Client: My target is a bacterial NIPSNAP domain-containing protein: MNSEIWNPAPFMKPMGGDQALGGVYEMRTYTYEPGSIPELLKRWESSLPEREKHSPLAAGMFTEFGGLNRWMHIWPYKDLNHRAEIRERKIEGWPSGAPGRVSQENKIMVPASFSPMH

The starting antibody Fv is: VH: QVQLQESGAELVRPGASVKLSCKASGYSSYHYSFNWVKQRPGQGLEWIGNIRPSDGKTNYNQKFKDKATLTVDKSSNTAYIQLSSPTSEDSAVYYCTRFPQGTYYWGQGTTLTVSA VL: DIQLTQSPALMSASPGEKVTMTCSASSSIYNMYWYQQKPRSSPKPWIYLAPMLESGVPARFSGSGSGTSYSLTISSMEAEDAATYYCQQDYSKTSTFGGGTKLELK

How does it sit?

Consultant: The structures and outcomes here are all computed predictions, not assay measurements. Numbering runs sequentially along each chain, with H: and L: marking the binder's heavy and light chains; target residues have no prefix.

At the center, H:Tyr32, H:Phe99 and H:Gln101 gather around the target's helical Glu52, while L:Leu49 lies along Lys53, His54 and Ser55. H:Tyr27 covers the loop from Phe11 to Lys13, and the light chain reaches out to Leu21, Lys78, His82 and Arg89.

Client: What does H:H31Y/H:P100R do? H:His31 rests against Glu45 and Ser46, and H:Pro100 only grazes Glu52.

Consultant: The pair is predicted to be beneficial and becomes the running best. H:Tyr31 keeps the same neighbors, while H:Arg100 hydrogen-bonds to the Phe11 backbone and lies against Lys13. Arginine's long reach to that loop may explain the gain, though neither change is tested alone.

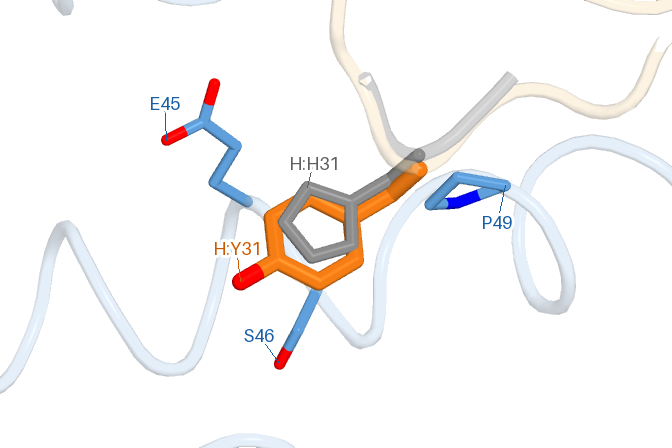
H:H31Y beside Glu45, Ser46 and Pro49, with the old side chain gray, the new one orange and target residues blue. Each close-up shows one of several predicted models, with close polar atoms joined by dashes; only those that persist from model to model count as bonds in the text.

Client: And L:Y48I/L:D90E? L:Tyr48 brushes Leu21, while L:Asp90 touches Lys53 and hydrogen-bonds to it through its own backbone.

Consultant: This is predicted to be neutral, so neither change is kept. L:Glu90 forms a salt bridge with Lys53, but the backbone bond goes, and L:Ile48 has no lasting contact. The gains and losses may cancel.

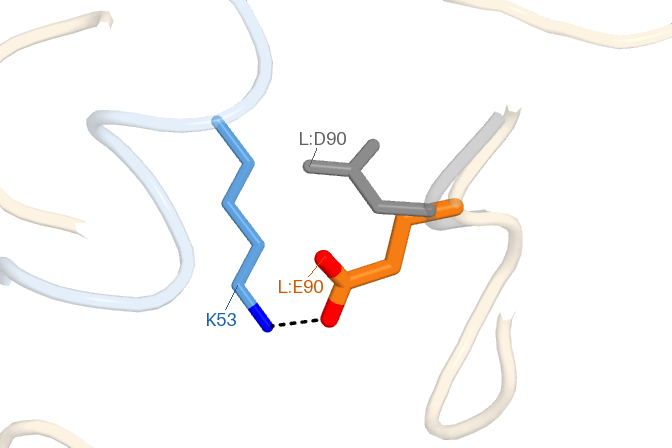
L:D90E beside Lys53.

Client: What about L:P51F? In the running best, L:Pro51 just reaches Lys78.

Consultant: It outperforms in silico and is carried forward. L:Phe51 settles against Lys78 and His82. A broad aromatic ring probably suits lysine's hydrocarbon stem and histidine's ring better than compact proline does.

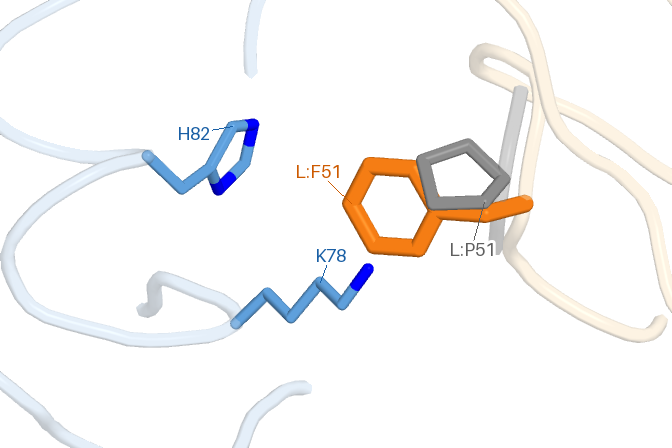
L:P51F with Lys78 and His82.

Client: How does H:Y32A/L:L49I fare? H:Tyr32 contacts Pro49 and hydrogen-bonds to Glu52; L:Leu49 spans Lys53 to Ser55.

Consultant: By the model it is less likely to bind, and it is dropped. H:Ala32 scarcely reaches Pro49 and loses Glu52, while L:Ile49 loses Lys53. Either the missing ring and hydroxyl or isoleucine's different branching could be responsible.

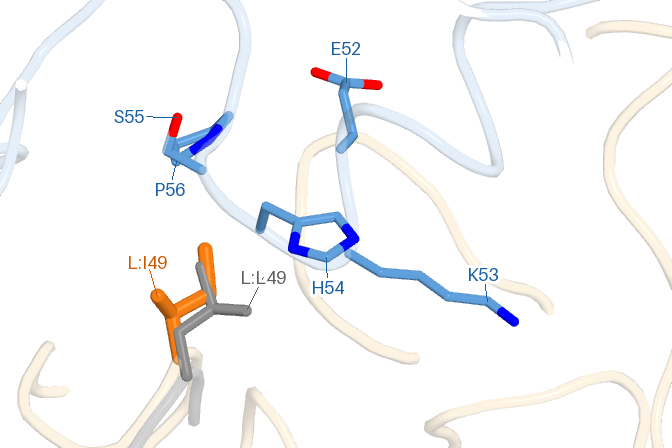
L:L49I along the stretch from Glu52 to Pro56.

Client: What happens with L:A50T/L:M52R? L:Ala50 has no stable target contact, and L:Met52 leans on Leu21.

Consultant: This variant is superior by the score, and both changes join the running best. L:Arg52 hydrogen-bonds to the backbones of Leu21 and Pro76 and rests on Pro56, while L:Thr50 stays off the target. Arginine donating to backbone carbonyls is a plausible reason, but an indirect effect of threonine cannot be excluded.

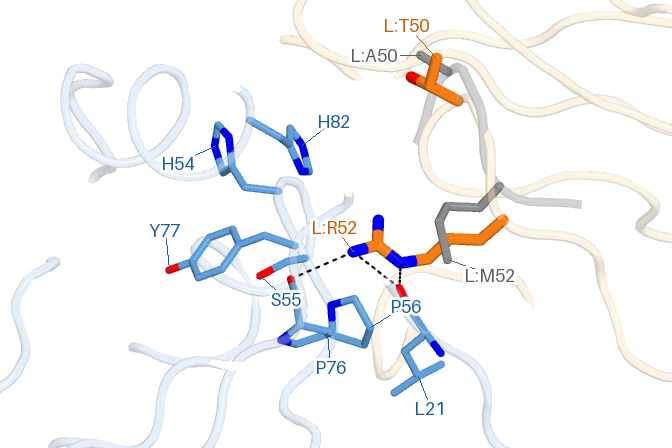
L:A50T/L:M52R with Leu21, Pro56, Pro76 and nearby target residues.

Client: And H:Y32H/H:R100L? H:Tyr32 engages Pro49 and Glu52, and H:Arg100 engages Phe11 and Lys13.

Consultant: It underperforms in silico and is set aside. H:His32 retains Pro49 and a hydrogen bond to Glu52, but H:Leu100 leaves the loop, and H:Gln101 loses contacts with Glu52. Other tyrosines pick up the loop, apparently without making up for the missing arginine or the smaller ring.

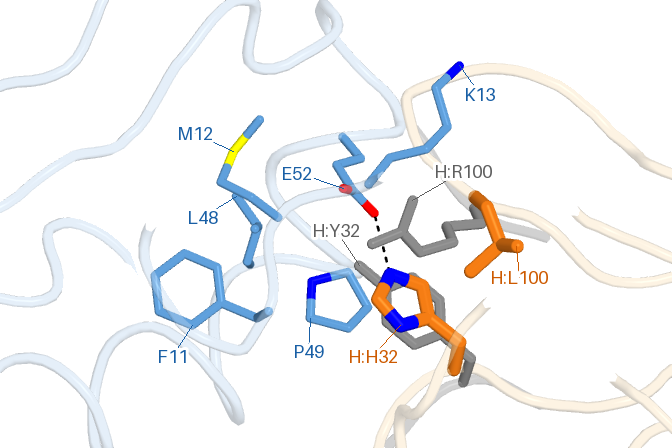
H:Y32H/H:R100L near Phe11, Lys13, Pro49 and Glu52.

Client: What of L:Y91K? L:Tyr91 makes no consistent contact with the target.

Consultant: The score is essentially unchanged, so the running best stands. L:Lys91 merely skims Lys53, suggesting that this side chain contributes little to the interface.

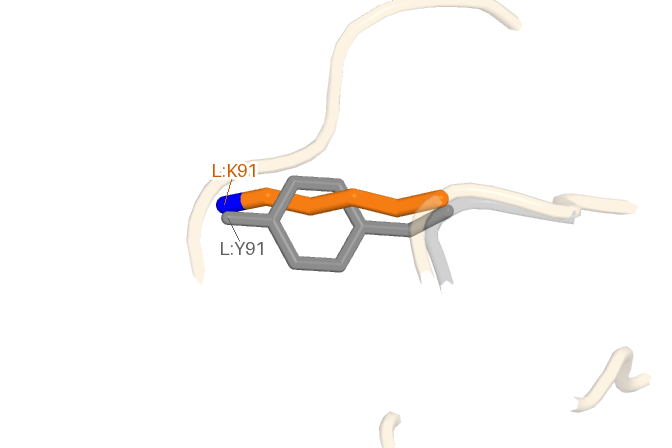
L:Y91K, with no target residue near enough to draw.

Client: How about H:S29G/L:L49W? H:Ser29 lightly touches Glu45, and L:Leu49 sits against Lys53, His54 and Ser55.

Consultant: The pair is predicted to be strongly deleterious and is not kept. H:Gly29 loses its contact, yet L:Trp49 spreads from Glu52 to Pro56 and hydrogen-bonds to the Glu52 and Lys53 backbones. Meanwhile, heavy-chain contacts with Phe11, Lys13 and Glu52 are lost. The bulky ring may shift the binder, or glycine may loosen its loop.

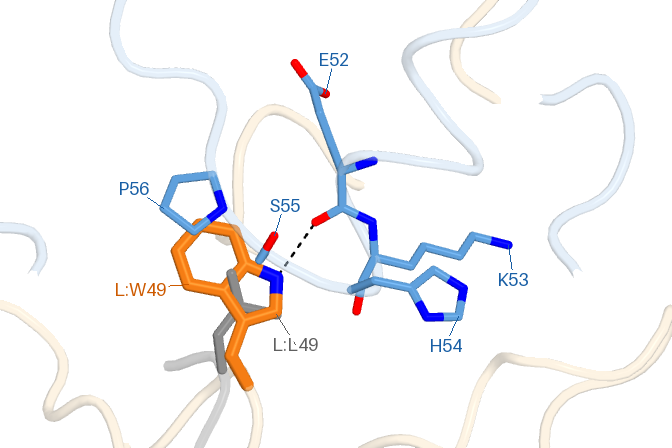
L:L49W beside target residues Glu52 to Pro56.

Client: And H:Y31N/L:R52Y? H:Tyr31 covers Glu45 and Ser46; L:Arg52 bridges Leu21 and Pro76 and touches Pro56.

Consultant: That is inferior by the score, so both old residues stay. H:Asn31 gives up Glu45, and L:Tyr52 keeps Leu21 and Pro56 but loses the Pro76 bond. Less coverage of the helix could matter, as could tyrosine's more limited hydrogen bonding compared with arginine.

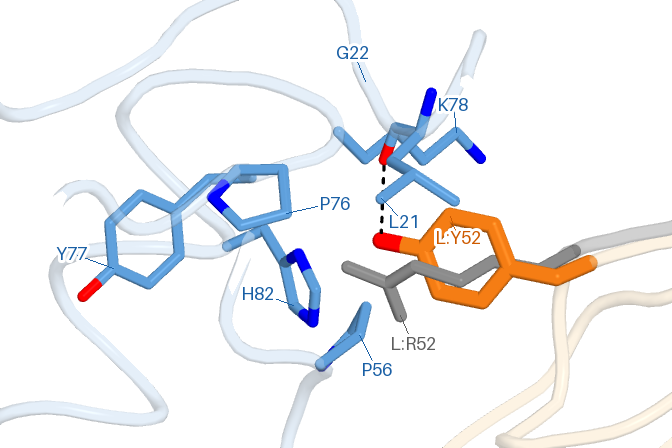
L:R52Y among target residues including Leu21, Pro56 and Pro76.

Client: What does L:L49Q do alone, replacing the leucine that lines Lys53 to Ser55?

Consultant: The model rates it less likely to bind, and leucine remains. L:Gln49 gains hydrogen bonds to the Glu52 and Lys53 backbones but no longer nestles against Lys53 or His54. Isoleucine and tryptophan also lose the packing against Lys53, so leucine's fit seems worth more than added polar bonds.

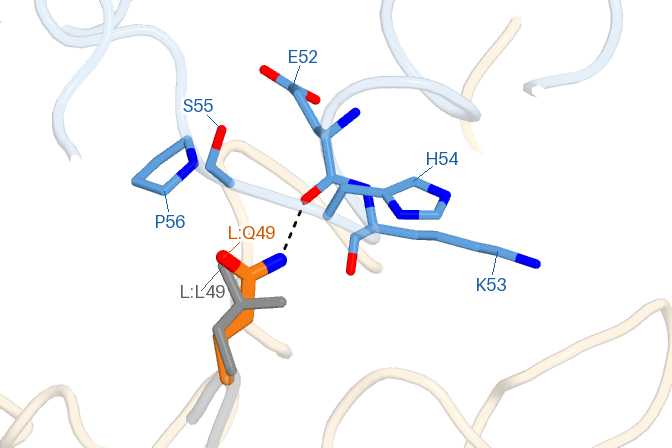
L:L49Q with Glu52, Lys53, His54, Ser55 and Pro56.

Client: What about H:Y31R/H:F99V? H:Tyr31 meets Glu45 and Ser46, while H:Phe99 presses against Glu52 and Lys53.

Consultant: It underperforms by a wide margin in silico and is discarded. H:Arg31 keeps the same neighbors without forming a salt bridge, whereas H:Val99 has no steady hold on the target. Valine is probably too short to replace the central ring, although the arginine may share the blame.

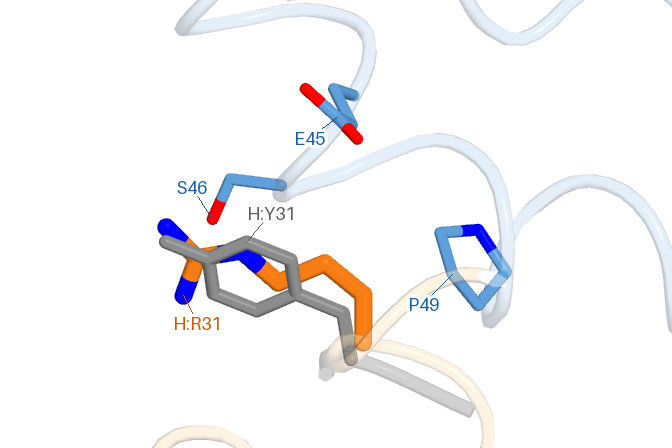
H:Y31R next to Glu45, Ser46 and Pro49.

Client: And H:R100Q/L:F51D? H:Arg100 reaches Phe11 and Lys13, and L:Phe51 lies against Lys78 and His82.

Consultant: This one is far inferior by the score and is not adopted. H:Gln100 loses the loop, and neighboring H:Gln101 loses bonds to Glu52 and Leu57. L:Asp51 forms a salt bridge with Lys78 but leaves His82. The charge pair apparently cannot repay the combined losses.

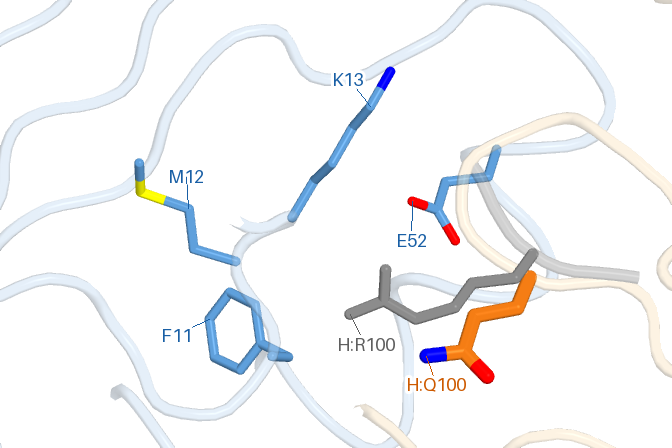
H:R100Q with Phe11, Met12, Lys13 and Glu52.

Client: How does H:F99K do? It replaces the ring against Glu52 and Lys53.

Consultant: The change is predicted to be deleterious, so phenylalanine stays. H:Lys99 makes only glancing contact with those residues and no salt bridge to Glu52, while H:Tyr32 and H:Gln101 lose some of their hold on that glutamate. The ring likely supports the surrounding contacts as well as making its own.

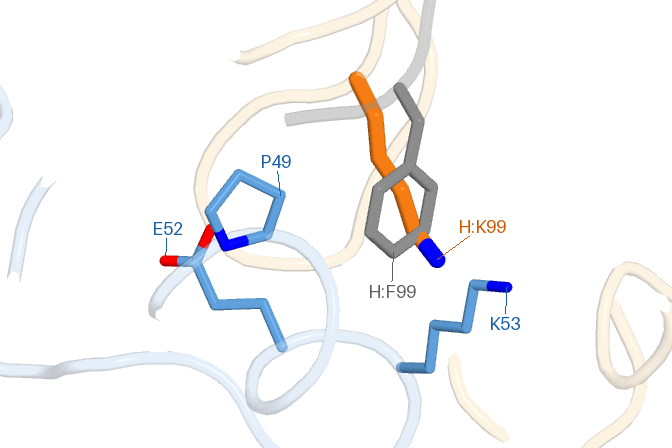
H:F99K near Pro49, Glu52 and Lys53.

Client: What about H:F99Q/L:R52M? That changes the same ring, along with the arginine contacting Leu21, Pro56 and Pro76.

Consultant: By the model, binding is less likely, and the running best holds. H:Gln99 retains only Lys53, and L:Met52 only Leu21, without the backbone bonds. Both losses plausibly contribute, despite a new salt bridge from H:Arg100 to Glu52.

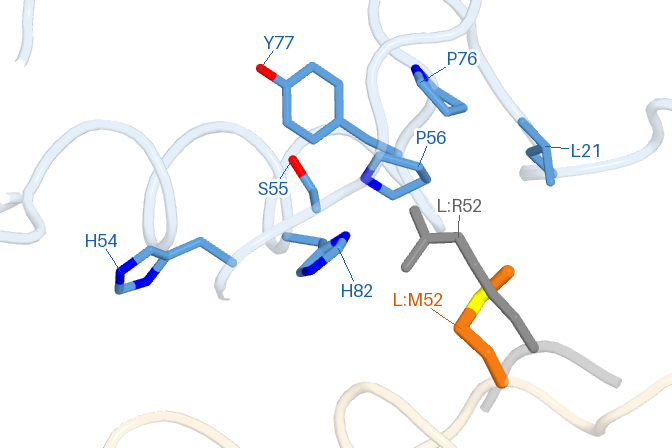
L:R52M with Leu21, Pro56, Pro76 and their neighbors.

Client: And H:R100V/L:D90Y? H:Arg100 contacts Phe11 and Lys13, and L:Asp90 has its backbone bond to Lys53.

Consultant: The variant underperforms in silico and is left behind. H:Val100 hardly reaches Lys13 and loses Phe11; L:Tyr90 touches Lys53 without the hydrogen bond. As with leucine and glutamine at heavy position 100, H:Gln101 also loses contacts, so arginine may help position its neighbor.

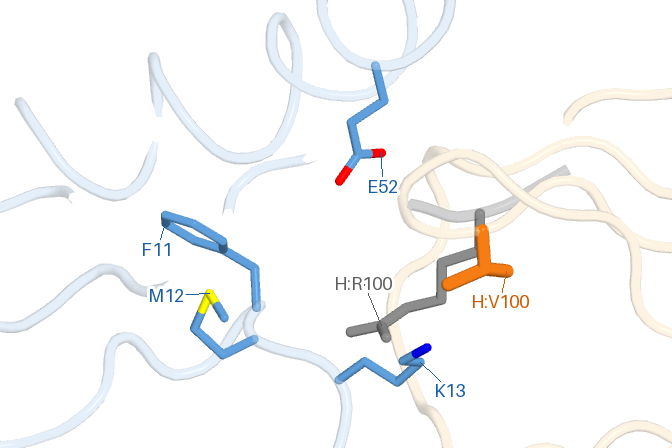
H:R100V beside Phe11, Met12, Lys13 and Glu52.

Client: Which design is best overall?

Consultant: The one carrying H:H31Y/H:P100R/L:A50T/L:P51F/L:M52R. It is far superior to the start by the score, with a moderately confident predicted interface. Its sequence is: VH: QVQLQESGAELVRPGASVKLSCKASGYSSYYYSFNWVKQRPGQGLEWIGNIRPSDGKTNYNQKFKDKATLTVDKSSNTAYIQLSSPTSEDSAVYYCTRFRQGTYYWGQGTTLTVSA VL: DIQLTQSPALMSASPGEKVTMTCSASSSIYNMYWYQQKPRSSPKPWIYLTFRLESGVPARFSGSGSGTSYSLTISSMEAEDAATYYCQQDYSKTSTFGGGTKLELK

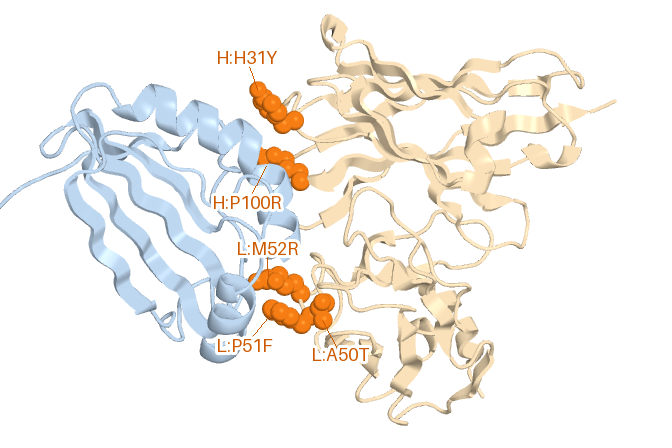
The final complex, with the target pale blue, the binder pale orange and side chains that differ from the start as orange spheres.

Client: So what does this target want from a binder?

Consultant: The predictions favor well-fitted nonpolar side chains: H:Phe99 against Glu52 and Lys53, L:Leu49 along Lys53 to Ser55, and L:Phe51 against Lys78 and His82. Single changes support each of these.

They also favor long hydrogen-bond donors that reach the target's backbone, H:Arg100 at Phe11 and L:Arg52 at Leu21 and Pro76, with the aromatic H:Tyr31 and H:Tyr32 covering the helical surface. That evidence is less direct, since it comes from paired changes.

The predictions argue against shortening those arginines, removing the ring of H:Phe99, or making L:Leu49 polar or bulky. Avoid trading close packing for a salt bridge or extra hydrogen bonds: here even charged target residues appear well served by a ring lying against them.